# Fitting a minibinder to the helical face of a TNase-like domain

The surface covered by this binder was mostly one face of a target helix, where methionine, alanine and isoleucine lay among charged side chains, with a loop at one end and a strand alongside. The target was a TNase-like domain-containing protein from Prolixibacteraceae, and the 66-residue minibinder met it with its second and third helices. All structures and binding effects here were computed, so experiments might tell a different story.

Target sequence: MYTYKATVDRVVDGDTIDLVIDLGFKITTFQRIRLRGINTPETYNVKKDSEEYKNGMKAKAFVIERITNNNNQVIVETDKEVGKFGRYIGTIRLADNEQTLNDELVEKGFAEYVEY

Starting binder: SRRRRRFERFMRRLDRLMARELPPPVAAREAQAIVAEMSEEGLSGEDQNRVLNRFQDYLRRRRAAA

In silico complex, binder last:
């Protein structure tokens, strides 16, 4: 488990975020991070007028606003394992919030916990 | 179509919002309100996603210009 400061480049969907991760020593890396342990409604290969796709957009909109309210600054904790399609899996925190963004999404009704 | 005209009005509303160069948190709240209204009026998630992506491109441009 590794913890880094990062800047959000863009929100891809409610559970996937592109980060510019600060590795220290003036070194950054661009990584697409999948939020650990949760799913937001699926937007891939789903009818775009469906409730599932619309709920996915609600989750995406919430994440964008939440991150923007924190000046696009986050703390990301990643593990060593890359997810399917080469994405790292991680937990994101905003500012002084003790609750992770991962947990906040579930609490607010935008996401569900995924069992392994 | 009526759906297309409504989408175009929402997109123009977004463009007017972005032209004001409001503080980013204020702009994000307004963009979220646009998307919420689109959802209430039955516009597709695809249309909503187009608004969200355009807004994120705007935020990226503002950060690059700062």
């Amino acid at each position: 488990m590794y913890t880094y400061k990062a800047t959000v480049d863009r929100v891809v969907d409610g559970d996937t975020i592109d980060l510019v991760i600060d590795l220290g020593f003036k070194i950054t890396t661009f990584q697409r991070i999948r939020l650990r342990g949760i799913n937001t409604p699926e937007t891939y290969n789903v009818k775009k007028d469906s409730e599932e796709y619309k709920n996915g957009m609600k989750a995406k909109a919430f994440v964008i606003e939440r991150i923007t309210n924190n000046n696009n600054q986050v703390i990301v904790e990643t593990d060593k394992e890359v997810g399917k399609f080469g994405r790292y899996i991680g937990t994101i925190r905003l500012a002084d919030n003790e609750q992770t963004l991962n947990d906040e999404l579930v609490e607010k009704g935008f996401a569900e916990y995924v069992e392994y | 179509s009526r759906r297309r005209r409504r989408f175009e009005r929402f997109m123009r509303r977004l463009d007017r919002l972005m032209a004001r160069e409001l503080p980013p948190p204020v702009a994000a709240r307004e963009a979220q309100a646009i998307v919420a209204e689109m959802s209430e009026e039955g516009l597709s998630g695809e249309d909503q996603n187009r608004v969200l992506n355009r807004f994120q491109d705007y935020l990226r441009r503002r950060r690059a210009a700062a």

Each mutant was made from, and compared with, the best design up to that point, called the parent sequence. All mutations were in the binder.

## The third helix and the edges of the site

The first mutant combined asparagine 49 to aspartate with phenylalanine 55 to tyrosine, and predicted affinity fell sharply. Both sat in the third helix. Asp49 still lay against the target's Met57 and turned a hydrogen bond with its Lys60 into a salt bridge, while Tyr55 kept the contact with target Ile64. These contacts did not explain the loss. Partly burying a charge or a hydroxyl may have been costly, but neither mutation was tested alone.

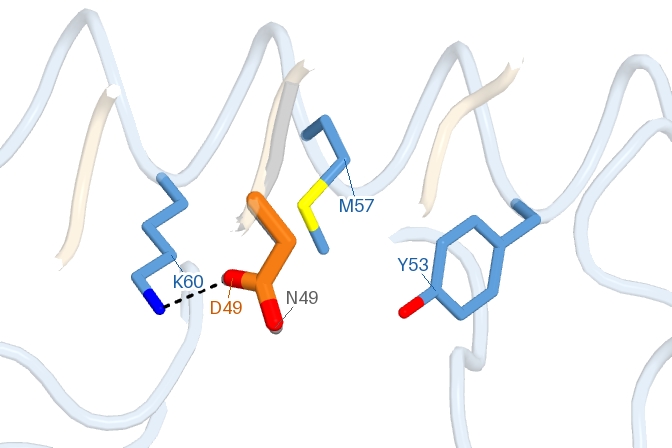
Asparagine 49 (gray) to aspartate (orange), with the target's Tyr53, Met57 and Lys60 in blue. Here and below, any dashes link polar atoms that lie close in one sampled model; the text counts only contacts that most of the models share.

Changing proline 25 to glutamate, early in the second helix, left predicted affinity about where it was. Either side chain rested on the target's Asn69, suggesting that this contact did not need the proline ring. A new hydrogen bond from binder Asn49 to target Tyr53 brought no evident benefit.

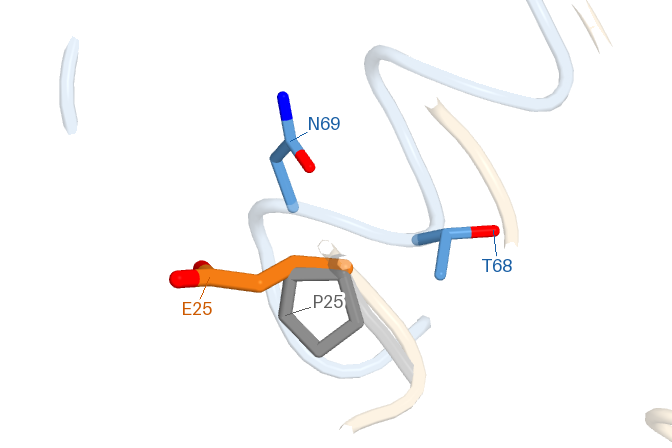
Proline 25 to glutamate, beside target Thr68 and Asn69.

With leucine 52 to tryptophan, the design was expected to be a far weaker binder. Leu52 had sat in the middle of the third helix against the target's Lys60, Ala61 and Ile64, and the mutant could not be placed reliably on the target. The bulky indole probably had no room between the closely packed helices.

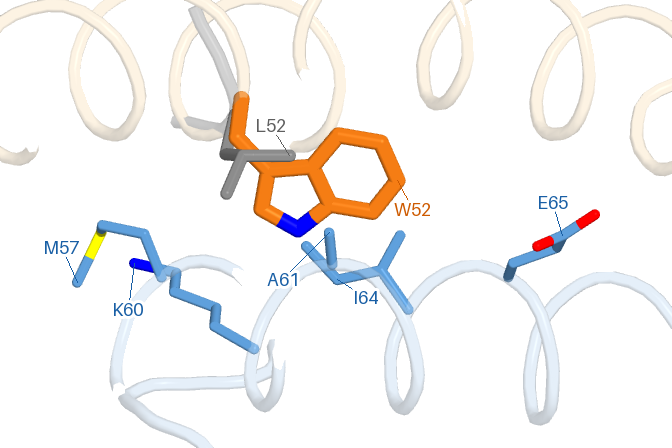
Leucine 52 to tryptophan, overlaid on the earlier pose, with target Met57, Lys60, Ala61, Ile64 and Glu65.

Leucine 43 to aspartate made little difference to predicted affinity. This residue, in the loop between the second and third helices, only grazed the target's Lys54 in either form. Placing a negative charge near that lysine did not produce a salt bridge.

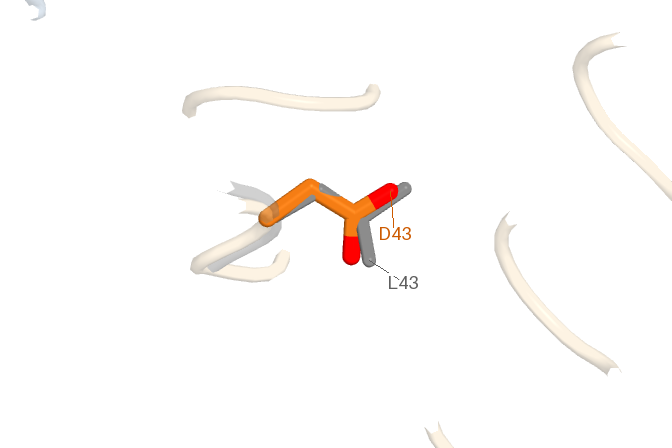
Leucine 43 to aspartate, with no target residue near enough to be drawn.

Pairing glutamine 48 to tryptophan with leucine 52 to valine sent predicted affinity steeply down. Gln48 had lain on the target's Met57, one helical turn from binder Leu52, and the mutant had no dependable binding geometry. Valine is shorter than leucine and less favorable in a helix, while tryptophan may have crowded its neighbors, so either could have been responsible. The starting design remained the parent sequence.

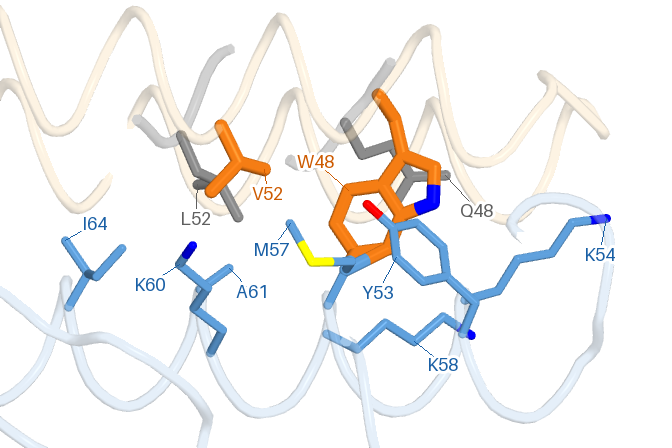
Leucine 52 to valine and glutamine 48 to tryptophan, with target residues including Met57, Lys60, Ala61 and Ile64.

## The second helix and the target's strand

Alanine 36 to phenylalanine raised predicted affinity, and this mutant became the parent sequence. The alanine, in the second helix, had made no lasting contact, whereas the ring reached the target's Lys58 and Phe110. An aromatic ring can pack against both another ring and the hydrocarbon stretch of a lysine, which plausibly widened the interface. Nearby, binder Gln32 settled onto target Ala61 and Glu65, and binder Val35 onto the same alanine.

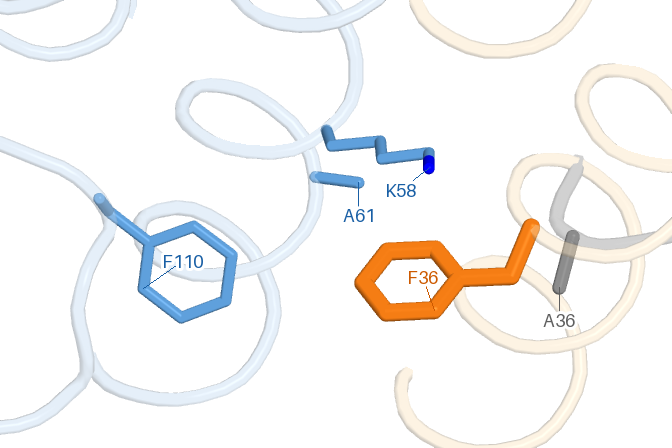
Alanine 36 to phenylalanine, with target Lys58, Ala61 and Phe110.

A mutant carrying arginine 29 to serine and serine 39 to tryptophan was expected to be a weaker binder. Arg29 had formed a salt bridge with the target's Glu65, which serine hardly reached. Farther along the second helix, Trp39 turned glancing contacts with target Lys54 and Lys58 into packing and hydrogen-bonded to target Asn55. The lost salt bridge may have outweighed these additions, although the tryptophan could have carried its own cost.

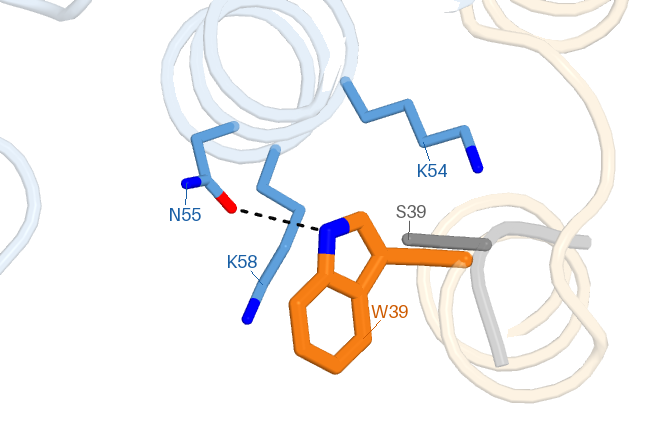
Serine 39 to tryptophan, beside target Lys54, Asn55 and Lys58.

After glutamine 56 to aspartate, predicted affinity fell a long way. From the third helix, Gln56 had contacted the target's Arg10, Val11 and Ile64 and hydrogen-bonded to the Val11 backbone. Aspartate kept only the Arg10 contact, probably because it is shorter and has no amide to donate a hydrogen bond. Binder Leu52 also came away from target Ile64, as did binder Ser44 from target Asp49.

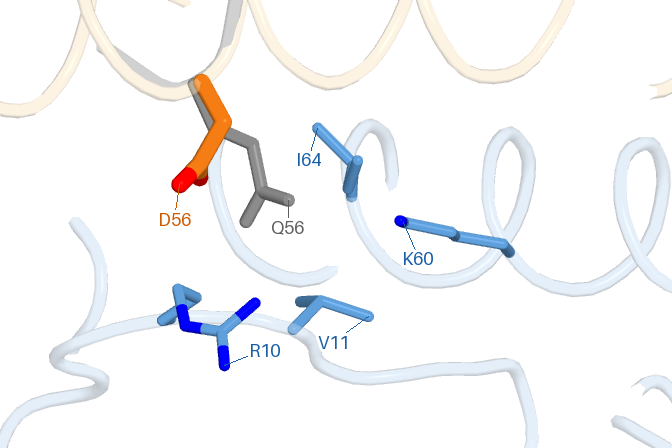
Glutamine 56 to aspartate, with target Arg10, Val11, Lys60 and Ile64.

Asparagine 53 to tyrosine together with arginine 63 to tyrosine gave what was expected to be a much weaker binder. In the parent sequence, Asn53 had hydrogen-bonded to the target's Arg10 and Lys60, and Arg63 to its Asn72. No trustworthy bound arrangement emerged for the mutant. Large rings may have fitted poorly along this polar side of the third helix, but their effects could not be separated.

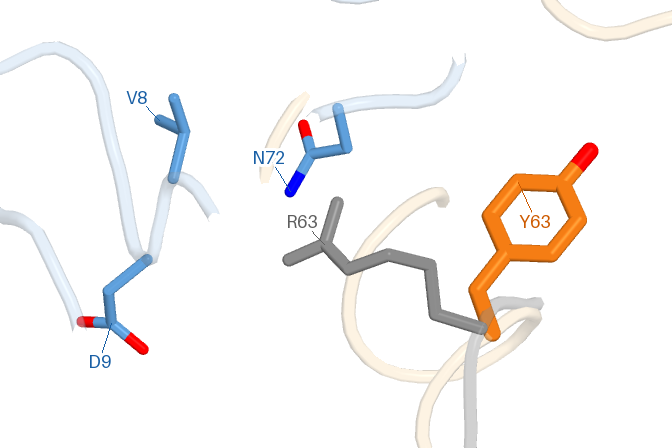
Arginine 63 to tyrosine, superimposed on the earlier pose, with target Val8, Asp9 and Asn72.

Predicted affinity fell with phenylalanine 36 to methionine, so the phenylalanine stayed. Methionine still touched the target's Lys58 but not its Phe110, and binder Val35 lost contact with target Ala61. In this parent sequence, a flexible nonpolar chain apparently could not stand in for the flat ring.

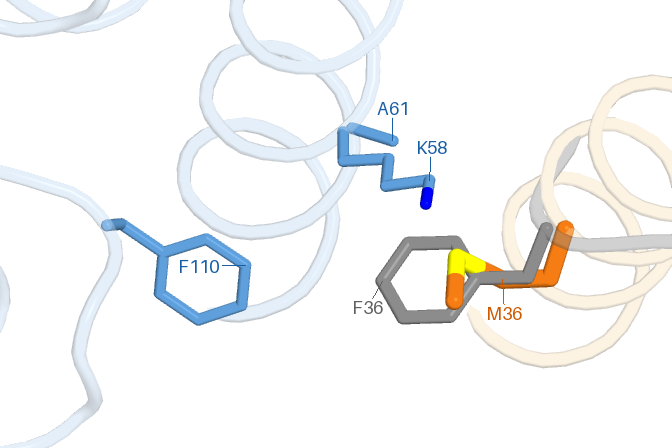
Phenylalanine 36 to methionine, near target Lys58, Ala61 and Phe110.

## Along the target helix and its polar borders

When aspartate 47 to glutamate was combined with glutamine 48 to methionine, predicted affinity rose, and both mutations joined the parent sequence. Position 47, early in the third helix, had no persistent target contact before or after. Met48 kept the contact with target Met57 and added one with target Lys54, which also gained a backbone hydrogen bond with binder Ser39. Methionine's nonpolar chain seemed well suited to that patch, though no mutant isolated its contribution.

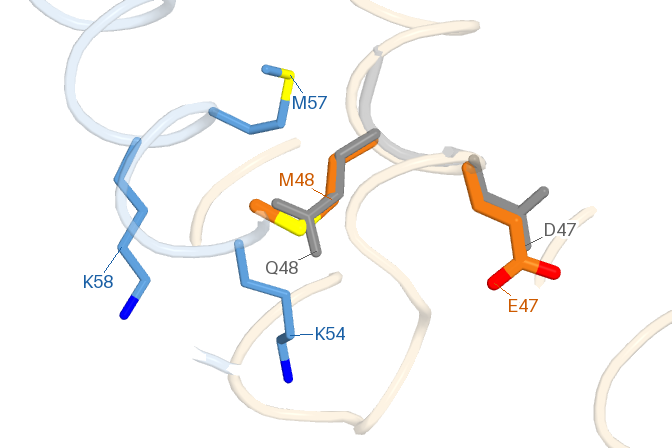
Glutamine 48 to methionine and aspartate 47 to glutamate, with target Lys54, Met57 and Lys58.

Arginine 60 to threonine, late in the third helix, was expected to bind about as well as the parent sequence. The salt bridge to the target's Asp9 disappeared, but another formed between binder Asp57 and target Arg10. One ion pair may have compensated for the other, or neither was worth much.

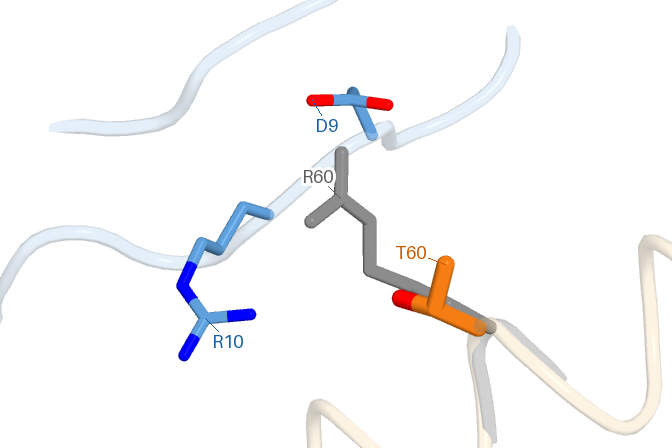
Arginine 60 to threonine, beside target Asp9 and Arg10.

Arginine 29 to lysine plus phenylalanine 36 to glutamine left predicted affinity roughly level. Lys29 only brushed the target's Glu65, where arginine had packed, and Gln36 held neither of the ring's contacts. Binder Val35, Ser39 and Gly45 also lost contacts, while new hydrogen bonds linked binder Leu43 to target Lys54 and binder Asn49 to target Tyr53. Given the earlier results at position 36, the contacts did not readily explain this tolerance, and the ring's value may have depended on the surrounding sequence. The parent sequence kept Phe36.

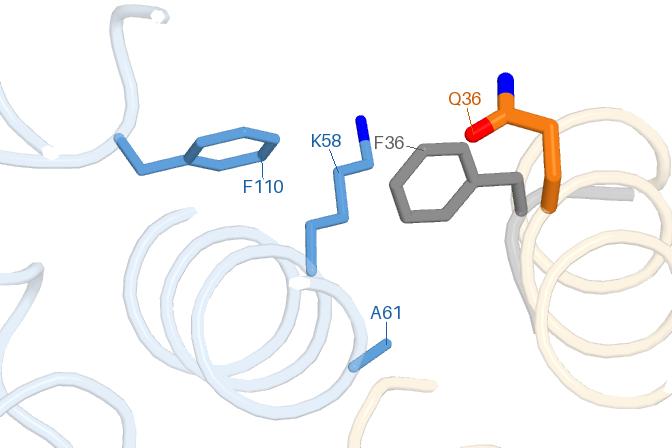
Phenylalanine 36 to glutamine, with target Lys58, Ala61 and Phe110.

Predicted affinity hardly moved with asparagine 53 to alanine. The hydrogen bond to the target's Lys60 vanished, along with the contact between binder Gln56 and target Arg10. Hydrogen bonds to flexible surface lysines often add little because water can replace them, which may have applied here.

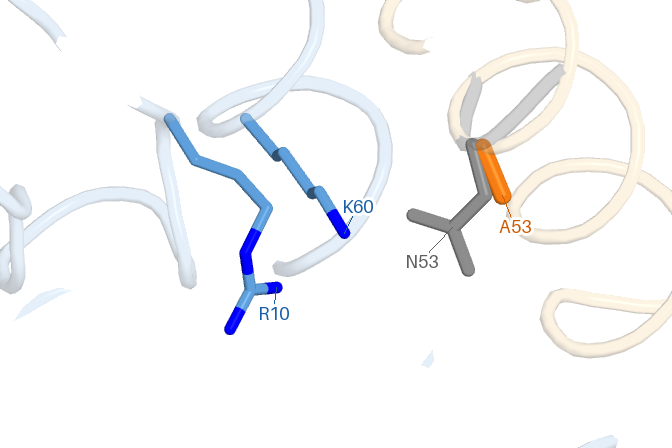
Asparagine 53 to alanine, near target Arg10 and Lys60.

The mutant with alanine 28 to tyrosine and leucine 52 to tryptophan was expected to be a far weaker binder. Ala28 had fitted against the target's Glu65 and Thr68, and Leu52 against its Met57, Lys60, Ala61 and Ile64. With both enlarged, the binder's placement became uncertain. Trp52 alone had done the same in the starting design, so little could be learned about Tyr28.

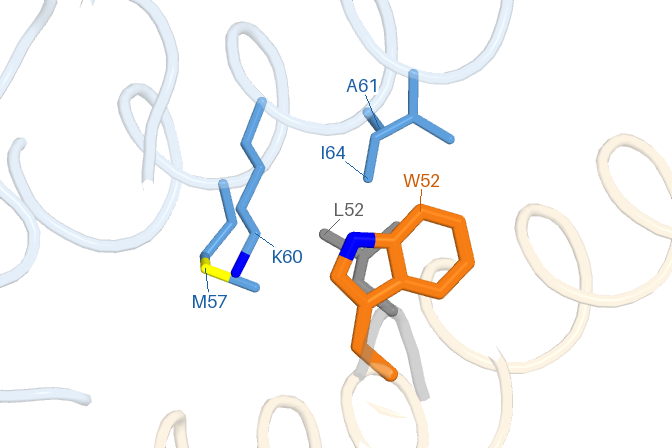
Leucine 52 to tryptophan, with target Met57, Lys60, Ala61 and Ile64.

Combining proline 25 to glutamate with serine 39 to alanine had no clear effect on predicted affinity. Glu25 again lay on the target's Asn69. At the other end of the second helix, Ala39 gave up hydrogen bonds with target Lys54 and Lys58, suggesting that these bonds contributed little.

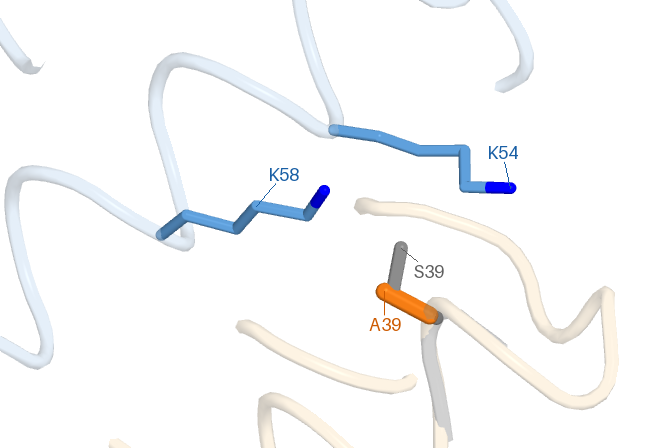
Serine 39 to alanine, beside target Lys54 and Lys58.

For leucine 43 to valine with arginine 60 to methionine, predicted affinity held steady. Valine skimmed the target's Lys54 as leucine had. Met60 lost the salt bridge to target Asp9, and binder Asp57 again paired with target Arg10, echoing the threonine mutant. Binder Ser39 traded its hydrogen bond to target Lys58 for simple packing.

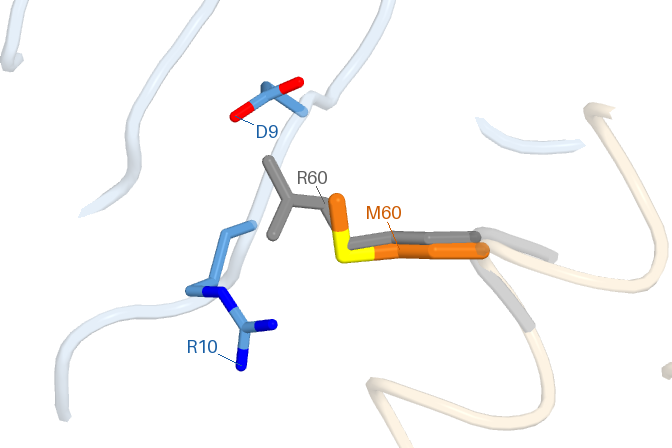
Arginine 60 to methionine, with target Asp9 and Arg10.

Asparagine 53 to isoleucine was expected to be neither a stronger nor a weaker binder. Like alanine, isoleucine dropped the bond to the target's Lys60 and found no stable contact in its place, although binder Arg60 gained a hydrogen bond to the backbone of target Asp9. The asparagine again looked dispensable.

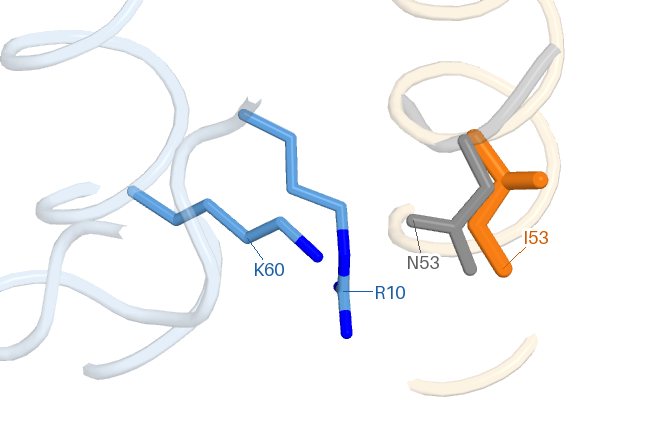
Asparagine 53 to isoleucine, near target Arg10 and Lys60.

Glutamate 21 to glycine, made alongside glutamine 32 to arginine, left predicted affinity essentially unchanged. Position 21 lay in a loop and made no regular contact either way. Arg32 kept the contacts with target Ala61 and Glu65, reached target Phe62 and formed a salt bridge with Glu65. Elsewhere, binder Leu43 gained a backbone hydrogen bond with target Lys54, while binder Gln56 and Arg63 each lost a contact with the target's strand. The gains and losses may have cancelled out.

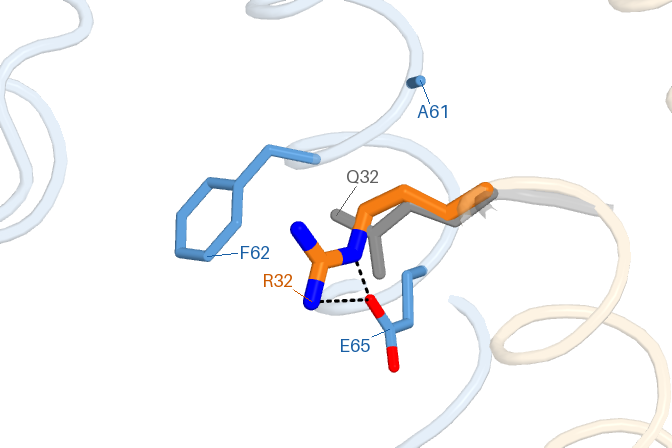
Glutamine 32 to arginine, with target Ala61, Phe62 and Glu65.

## The interface as a whole

The best design carried alanine 36 to phenylalanine, aspartate 47 to glutamate and glutamine 48 to methionine. It was expected to be a much stronger binder than the starting design, and its interface was modelled with confidence.

Final binder: SRRRRRFERFMRRLDRLMARELPPPVAAREAQAIVFEMSEEGLSGEEMNRVLNRFQDYLRRRRAAA

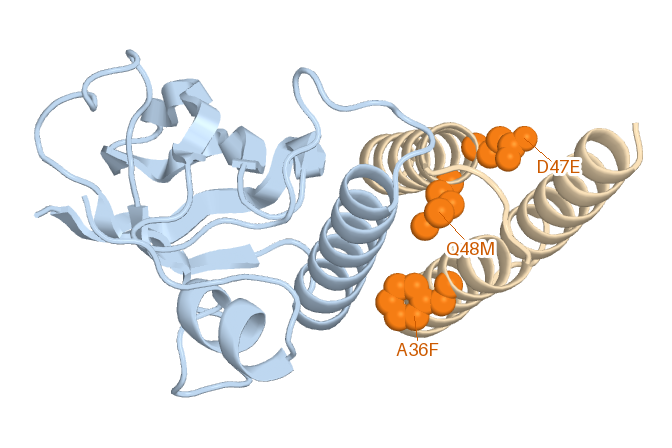
The final complex, with the target in pale blue, the binder in pale orange and the side chains that differ from the start as orange spheres.

At the center of the site, the predictions favored leucine at binder position 52, against the target's Met57, Lys60, Ala61 and Ile64. One turn along, they favored glutamine at 56, a neutral side chain long enough to hydrogen-bond to the backbone of target Val11. Predicted gains came with nonpolar packing added around that center: an aromatic ring at 36 against target Lys58 and Phe110, and methionine at 48 against target Lys54 and Met57. The ring was dispensable in one double mutant, however, and the methionine was only seen together with Glu47.

Binder positions 25, 43, 53 and 60 accepted quite different side chains, and new salt bridges did not by themselves signal higher predicted affinity. The predictions argued most directly against tryptophan at 52, aspartate at 56 and methionine in place of the ring at 36. They also disfavored, as pairs, Asp49 with Tyr55, Trp48 with Val52, Ser29 with Trp39, and Tyr53 with Tyr63. Overall, they favored keeping the close-fitting center and its bond to the target's strand, then extending nonpolar contact onto the neighboring lysine chains and Phe110 of the target.